Client: My target is EspC, an excreted virulence factor from Pseudonocardia: MSDLGEVRAVLAGVAEQLGSAYQQAGIARARLEDAVAVLDGLGEQHSEPLVPAELLQATEELERGLGLITGGASAVADIDARL

The starting design is an 89-residue minibinder: MSEEEAEERLEELRRRLRKLKESGKGDEIYSVIVMMLDALLDLADQFRILAMLNGNDEDTFFRLLRNIEKVFDYYEKYLEEEVEEDLEE

This is the structural model for those sequences.
Amino acid sequence: MSDLGEVRAVLAGVAEQLGSAYQQAGIARARLEDAVAVLDGLGEQHSEPLVPAELLQATEELERGLGLITGGASAVADIDARL
Amino acid sequence: MSEEEAEERLEELRRRLRKLKESGKGDEIYSVIVMMLDALLDLADQFRILAMLNGNDEDTFFRLLRNIEKVFDYYEKYLEEEVEEDLEE
Repeated sequence: MSDLGEVRAVLAGVAEQLGSAYQQAGIARARLEDAVAVLDGLGEQHSEPLVPAELLQATEELERGLGLITGGASAVADIDARL
Repeated sequence: MSEEEAEERLEELRRRLRKLKESGKGDEIYSVIVMMLDALLDLADQFRILAMLNGNDEDTFFRLLRNIEKVFDYYEKYLEEEVEEDLEE
């Protein structure tokens, strides 16, 4: 039987998981950005900031990491298409 | 650090978030902070899945996880102090 058919099935599953994870990450990022904006606005009414540098650093690391992974998802889809 | 350790630390952060949700219902700022932390962990969960599926460098995720833990430390301390001030009468 064709081992290529099994490889294609596995790659298709990985591509589906990648697509789902990207979609959910986008939703979570939008929710995060909305919440941070609300905290930033509320902080203007307080003497203390509600968006600490640690939060900004974490969001920057997440955005940078997601950018790096975007290329990997394209590569998996490209490999699947060539099989 | 191992994949099991990363999963355990994310699960612990989820437990910390659940405690915050249960202990401090009531005001707008508290609710927004909890929503923000929930979204942050959802995003980290998806990042871990994406990194695992692509075979990406684990060191990057562990630095991220460390930063997220610092964010939780900050807000837990902030929220604990706010609750204590409200209760001291």

How does it sit?

Consultant: The structures and binding effects here are all computed, and none is experimentally tested. The binder's second and third helices lie against the target's helices. On the second, V32, M36, L43, F47 and L50 cover a hydrophobic strip including target L39, L32, L62 and I69, while binder D38 and D42 form salt bridges with target R31. On the third, Y74, Y75 and Y78 meet the loop around target P52.

Client: Binder E28 has no steady contact, and binder L40 rests on target L32. Are the replacements E28A and L40A worth it?

Consultant: Probably not; binding is predicted to fall. A28 stays free and A40 only grazes target L32. Lost hydrophobic packing is the likely cause, though the two effects aren't separated.

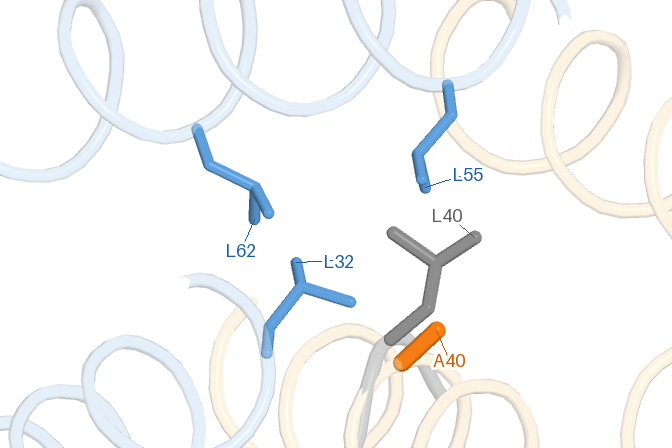
Binder L40A, with the old side chain gray, the new one orange, and target L32, L55 and L62 blue. Here and below, any dashes link polar atoms that lie close in one sampled model; the discussion ignores those that don't recur across predictions.

Client: Binder L87, on the third helix, makes no lasting target contact. Would L87E be a stronger or weaker candidate?

Consultant: Neither; it is predicted to be equivalent. E87 also stays off the interface, which probably explains the tolerance.

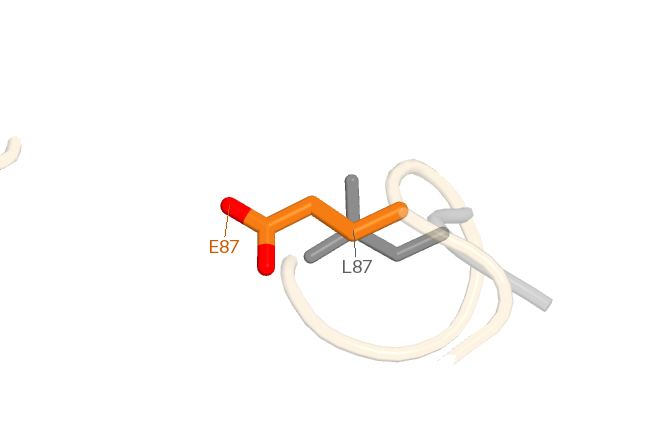
Binder L87E, with no target residue close enough to draw.

Client: Binder M36 touches target L32, A35, L39 and L55, and binder N67 touches target A58. Does the M36T, N67A variant bind less or more avidly?

Consultant: More avidly, by prediction, so it becomes the best design so far. T36 retains target L39 and L55, and A67 retains target A58. Smaller side chains may let the helices settle together, but neither replacement can take sole credit.

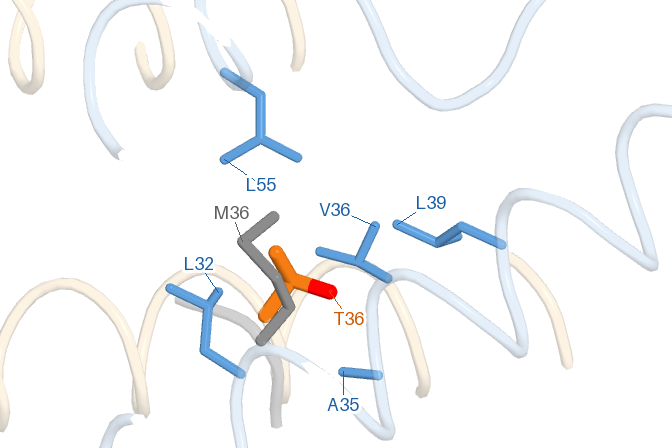
Binder M36T beside target L32, A35, L39 and L55.

Client: Binder T60 just brushes target G65. How does T60R affect the favorability of binding?

Consultant: It is predicted to be unaffected, so T60 stays. R60 lies near target R64, but flexible side chains may ease the repulsion between their positive charges.

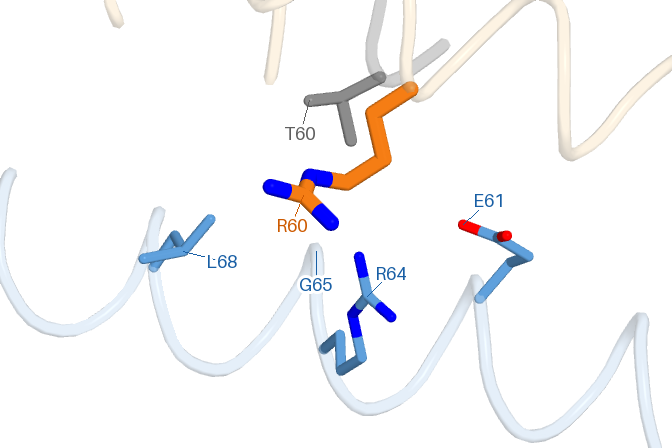
Binder T60R near target E61, R64, G65 and L68.

Client: Binder I29 meets target L42, H46 and L50, while the binder's own L50 meets target L18, A21, Y22 and I69. Are I29M and L50M worthwhile?

Consultant: Not for binding; no change is expected, and neither is kept. M29 holds only target L50, while M50 preserves the leucine's partners, plausibly because its size and hydrophobicity are similar.

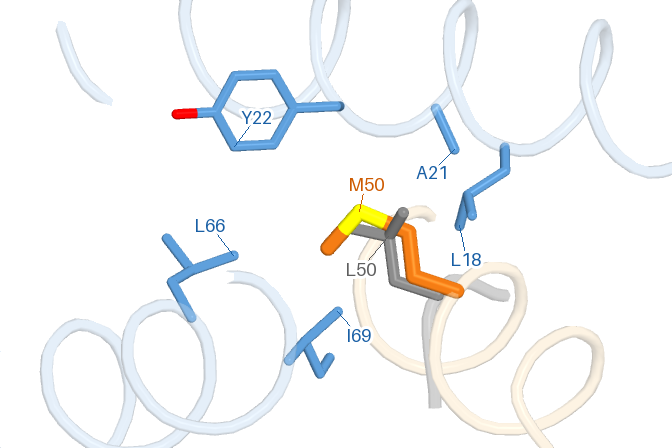
Binder L50M among target L18, A21, Y22 and I69.

Client: Binder R63 forms a salt bridge with target E61, close to target R64, and binder I68 grazes target A58. Would R63F with I68T be stronger or weaker?

Consultant: Weaker, the predictions suggest. F63 lies against target Q57 and E61, and T68 has no steady partner. Losing the salt bridge may outweigh relief from repulsion, though the more polar threonine could also contribute.

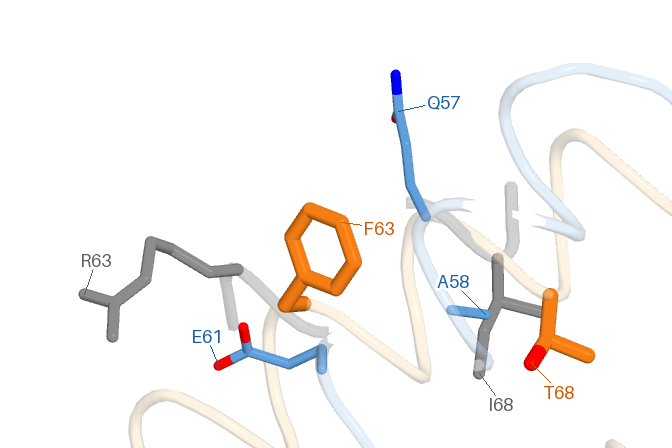
Binder R63F and I68T with target Q57, A58 and E61.

Client: Binder L50 still sits against target L18, A21, Y22 and I69, and binder L64 against target L62. Does L50A with L64F bind less or more avidly than the best design so far?

Consultant: More avidly, as modeled, and both carry forward. A50 touches target L68 and I69, and F64 covers target E61 and L62. Binder N54 gains a hydrogen bond to the backbone of target L68. Trimming one side chain may allow a closer fit while the aromatic ring fills space nearby.

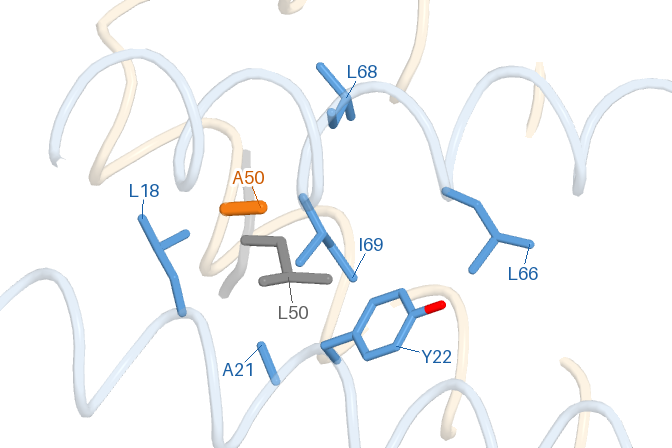
Binder L50A among target L18, A21, Y22, L68 and I69.

Client: Binder N54 has that hydrogen bond, and binder L53 contacts target V14, Q17 and L18. What do L53I and N54W do to the favorability of binding?

Consultant: The estimate stays level, so neither is adopted. I53 loses target Q17, and W54 trades the hydrogen bond for contact with target G72 and A75. Gains and losses may cancel.

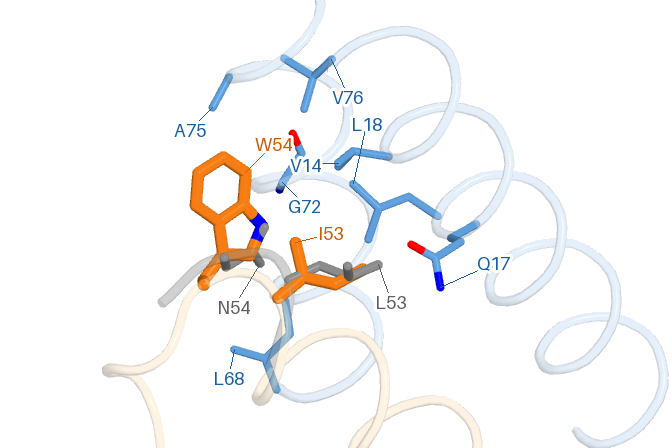
Binder N54W and L53I near target V14, Q17, L18, L68, G72 and A75.

Client: Binder Y78 leans on target loop residues E48 and L50. Is Y78V worth making?

Consultant: Not for binding; no change is predicted, so Y78 stays. V78 has no stable contact, suggesting that the ring contributes little at this edge.

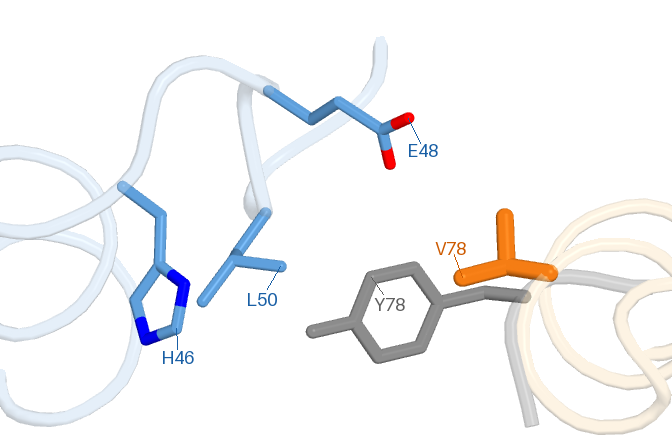
Binder Y78V beside target H46, E48 and L50.

Client: Binder V32 contacts target A35, V38 and L39, and binder Q46 contacts target A21, Q24 and A25. Would V32M with Q46V be a stronger or weaker candidate?

Consultant: Weaker, going by the prediction. Both new residues keep the same partners, so the contacts don't explain the decline or show which replacement causes it.

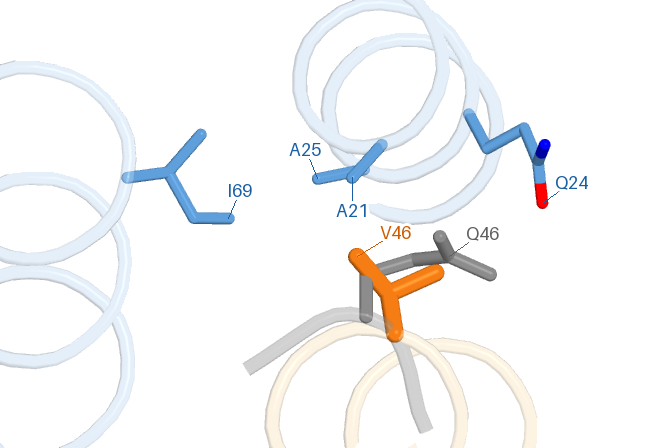
Binder Q46V with target A21, Q24, A25 and I69.

Client: Binder N54 still hydrogen-bonds to the backbone of target L68. Does the N54L variant bind less or more avidly?

Consultant: More avidly, by prediction, making it the best design so far. L54 gives up the bond and nestles against target L18, L68 and G72. This nonpolar patch probably suits leucine better than asparagine, while the bulkier tryptophan sits farther along, toward target A75.

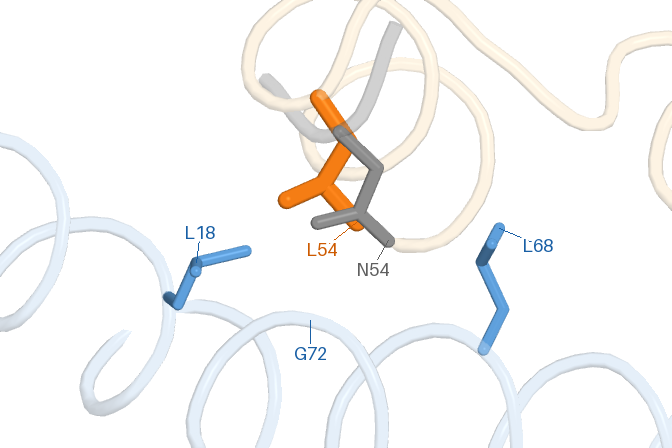
Binder N54L against target L18, L68 and G72.

Client: Binder A50 now touches target I69, and binder E81 sits near the similarly charged target E48. How do A50L and E81Q affect the favorability of binding?

Consultant: It is predicted to go down. L50 regains target L18, A21 and Y22, and Q81 has no steady contact. However, binder F47 loses target L62 and L66, and binder L54 loses target L68. The restored bulk may prop its neighbors away, although E81Q could play a part.

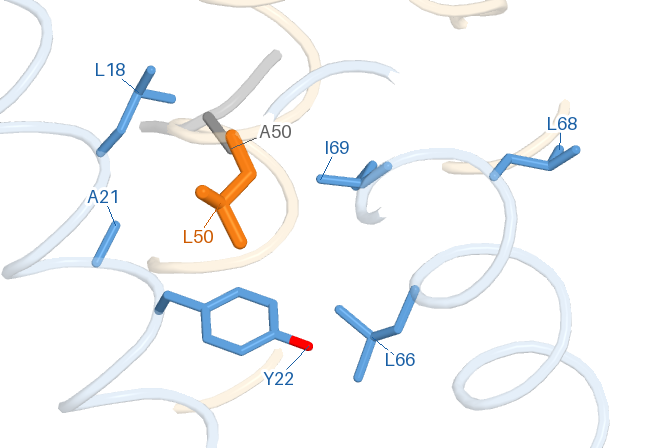
Binder A50L among target L18, A21, Y22 and I69.

Client: Binder Q46 meets target A21, Q24 and A25, and binder F47 spans target L62, G65, L66 and I69. Are Q46V and F47H worth it?

Consultant: Probably not; weaker binding is expected. V46 loses target Q24, and H47 keeps only target G65. Polar histidine likely suits this hydrophobic patch poorly, but Q46V appears in another weaker variant too and may share the blame.

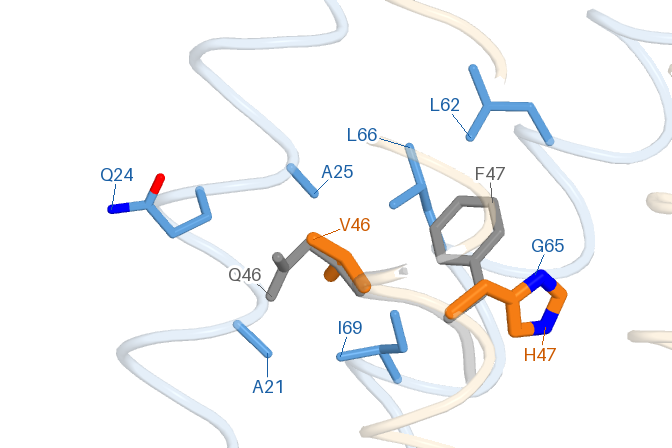
Binder Q46V and F47H with target A21, Q24, L62, G65, L66 and I69.

Client: Binder I33 and E82 only skim target L39 and H46, respectively. Would I33Y with E82S be stronger or weaker?

Consultant: Weaker, as modeled. Y33 rests on target L39 and S82 has no lasting contact, while binder L54 and Y78 lose target L68 and L50, respectively. The larger ring might shift the binder, but the cause isn't isolated.

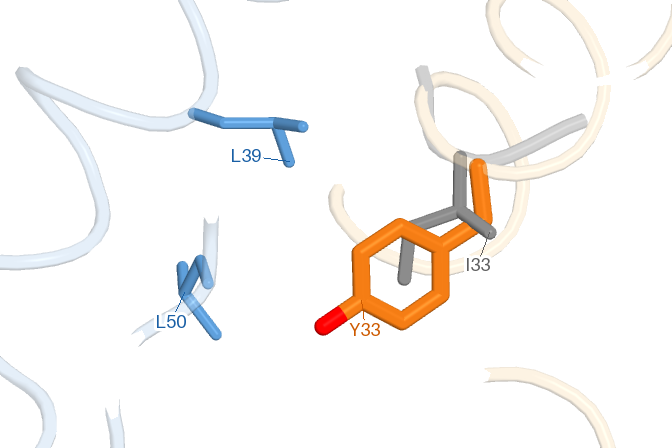
Binder I33Y beside target L39 and L50.

Client: Binder K70 touches target E54, and binder V71 touches target E54 and L55. Does K70P with V71A bind less or more avidly?

Consultant: About equally avidly, by prediction, so neither is kept. Both still touch target E54. A71 loses target L55, but binder L40 picks it up, perhaps compensating. Proline usually strains a helix, though no net penalty shows here.

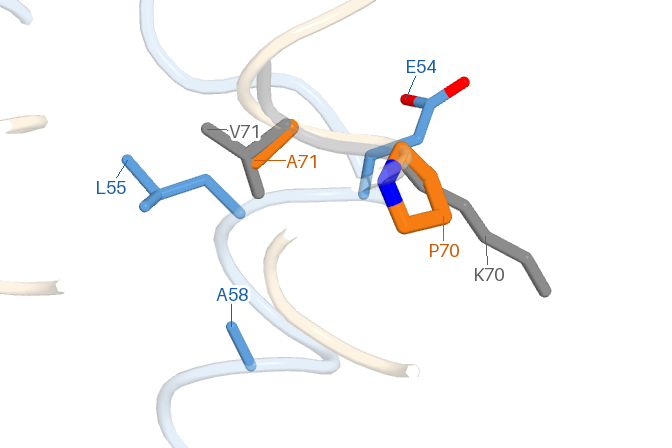
Binder V71A and K70P near target E54, L55 and A58.

Client: Binder V32 lies against target A35, V38 and L39. How does V32A affect the favorability of binding?

Consultant: No change is expected, and V32 stays. A32 loses target A35, while binder E28, I29 and I33 gain target V38, L42 and L39, respectively, possibly making up the difference.

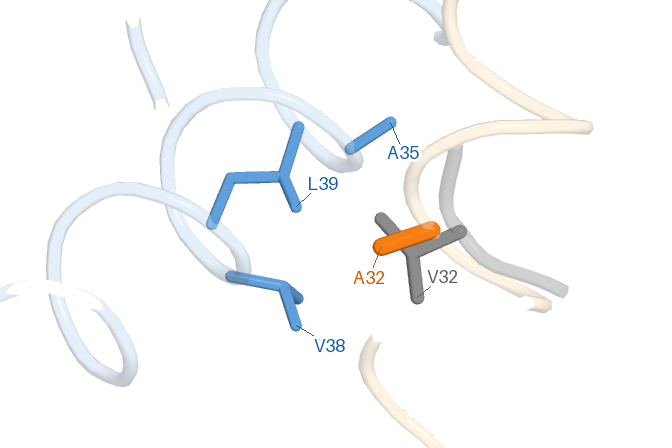
Binder V32A against target A35, V38 and L39.

Client: Which design is best overall?

Consultant: The one carrying M36T, L50A, N54L, L64F and N67A: MSEEEAEERLEELRRRLRKLKESGKGDEIYSVIVMTLDALLDLADQFRIAAMLLGNDEDTFFRFLRAIEKVFDYYEKYLEEEVEEDLEE

It is predicted to be a far better binder than the start, with a confidently modeled interface.

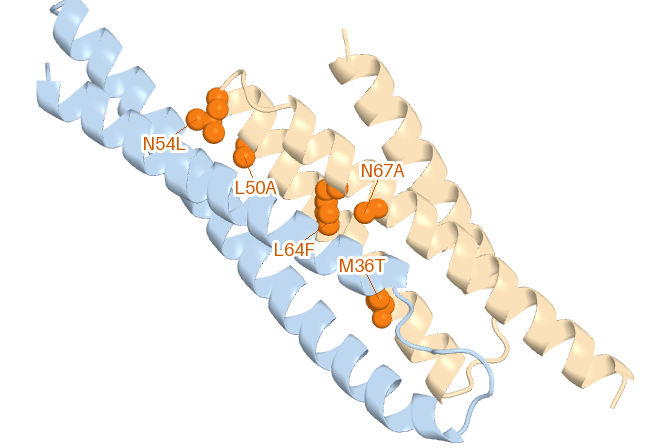
The final complex, with the target pale blue, the binder pale orange and side chains that differ from the start as orange spheres.

Client: What does this target want from a binder?

Consultant: The predictions favor a closely fitted hydrophobic face: phenylalanines at binder positions 47 and 64 around target L62, leucines at binder 40 and 43, and leucine at binder 54 against target L18 and L68. Only N54L shows a gain on its own. Small side chains at binder 36, 50 and 67 are also favored, though that evidence comes from paired replacements.

Around this core, the favored design keeps salt bridges from binder D38 and D42 to target R31, and from binder R63 to target E61. Binder Y74 and Y75 hydrogen-bond to the target loop's backbone.

With the same caution about pairs, the predictions argue against shrinking binder L40, making its F47 polar, removing its R63 charge, putting valine at its position 46, or adding bulk at its positions 32, 33 and 50.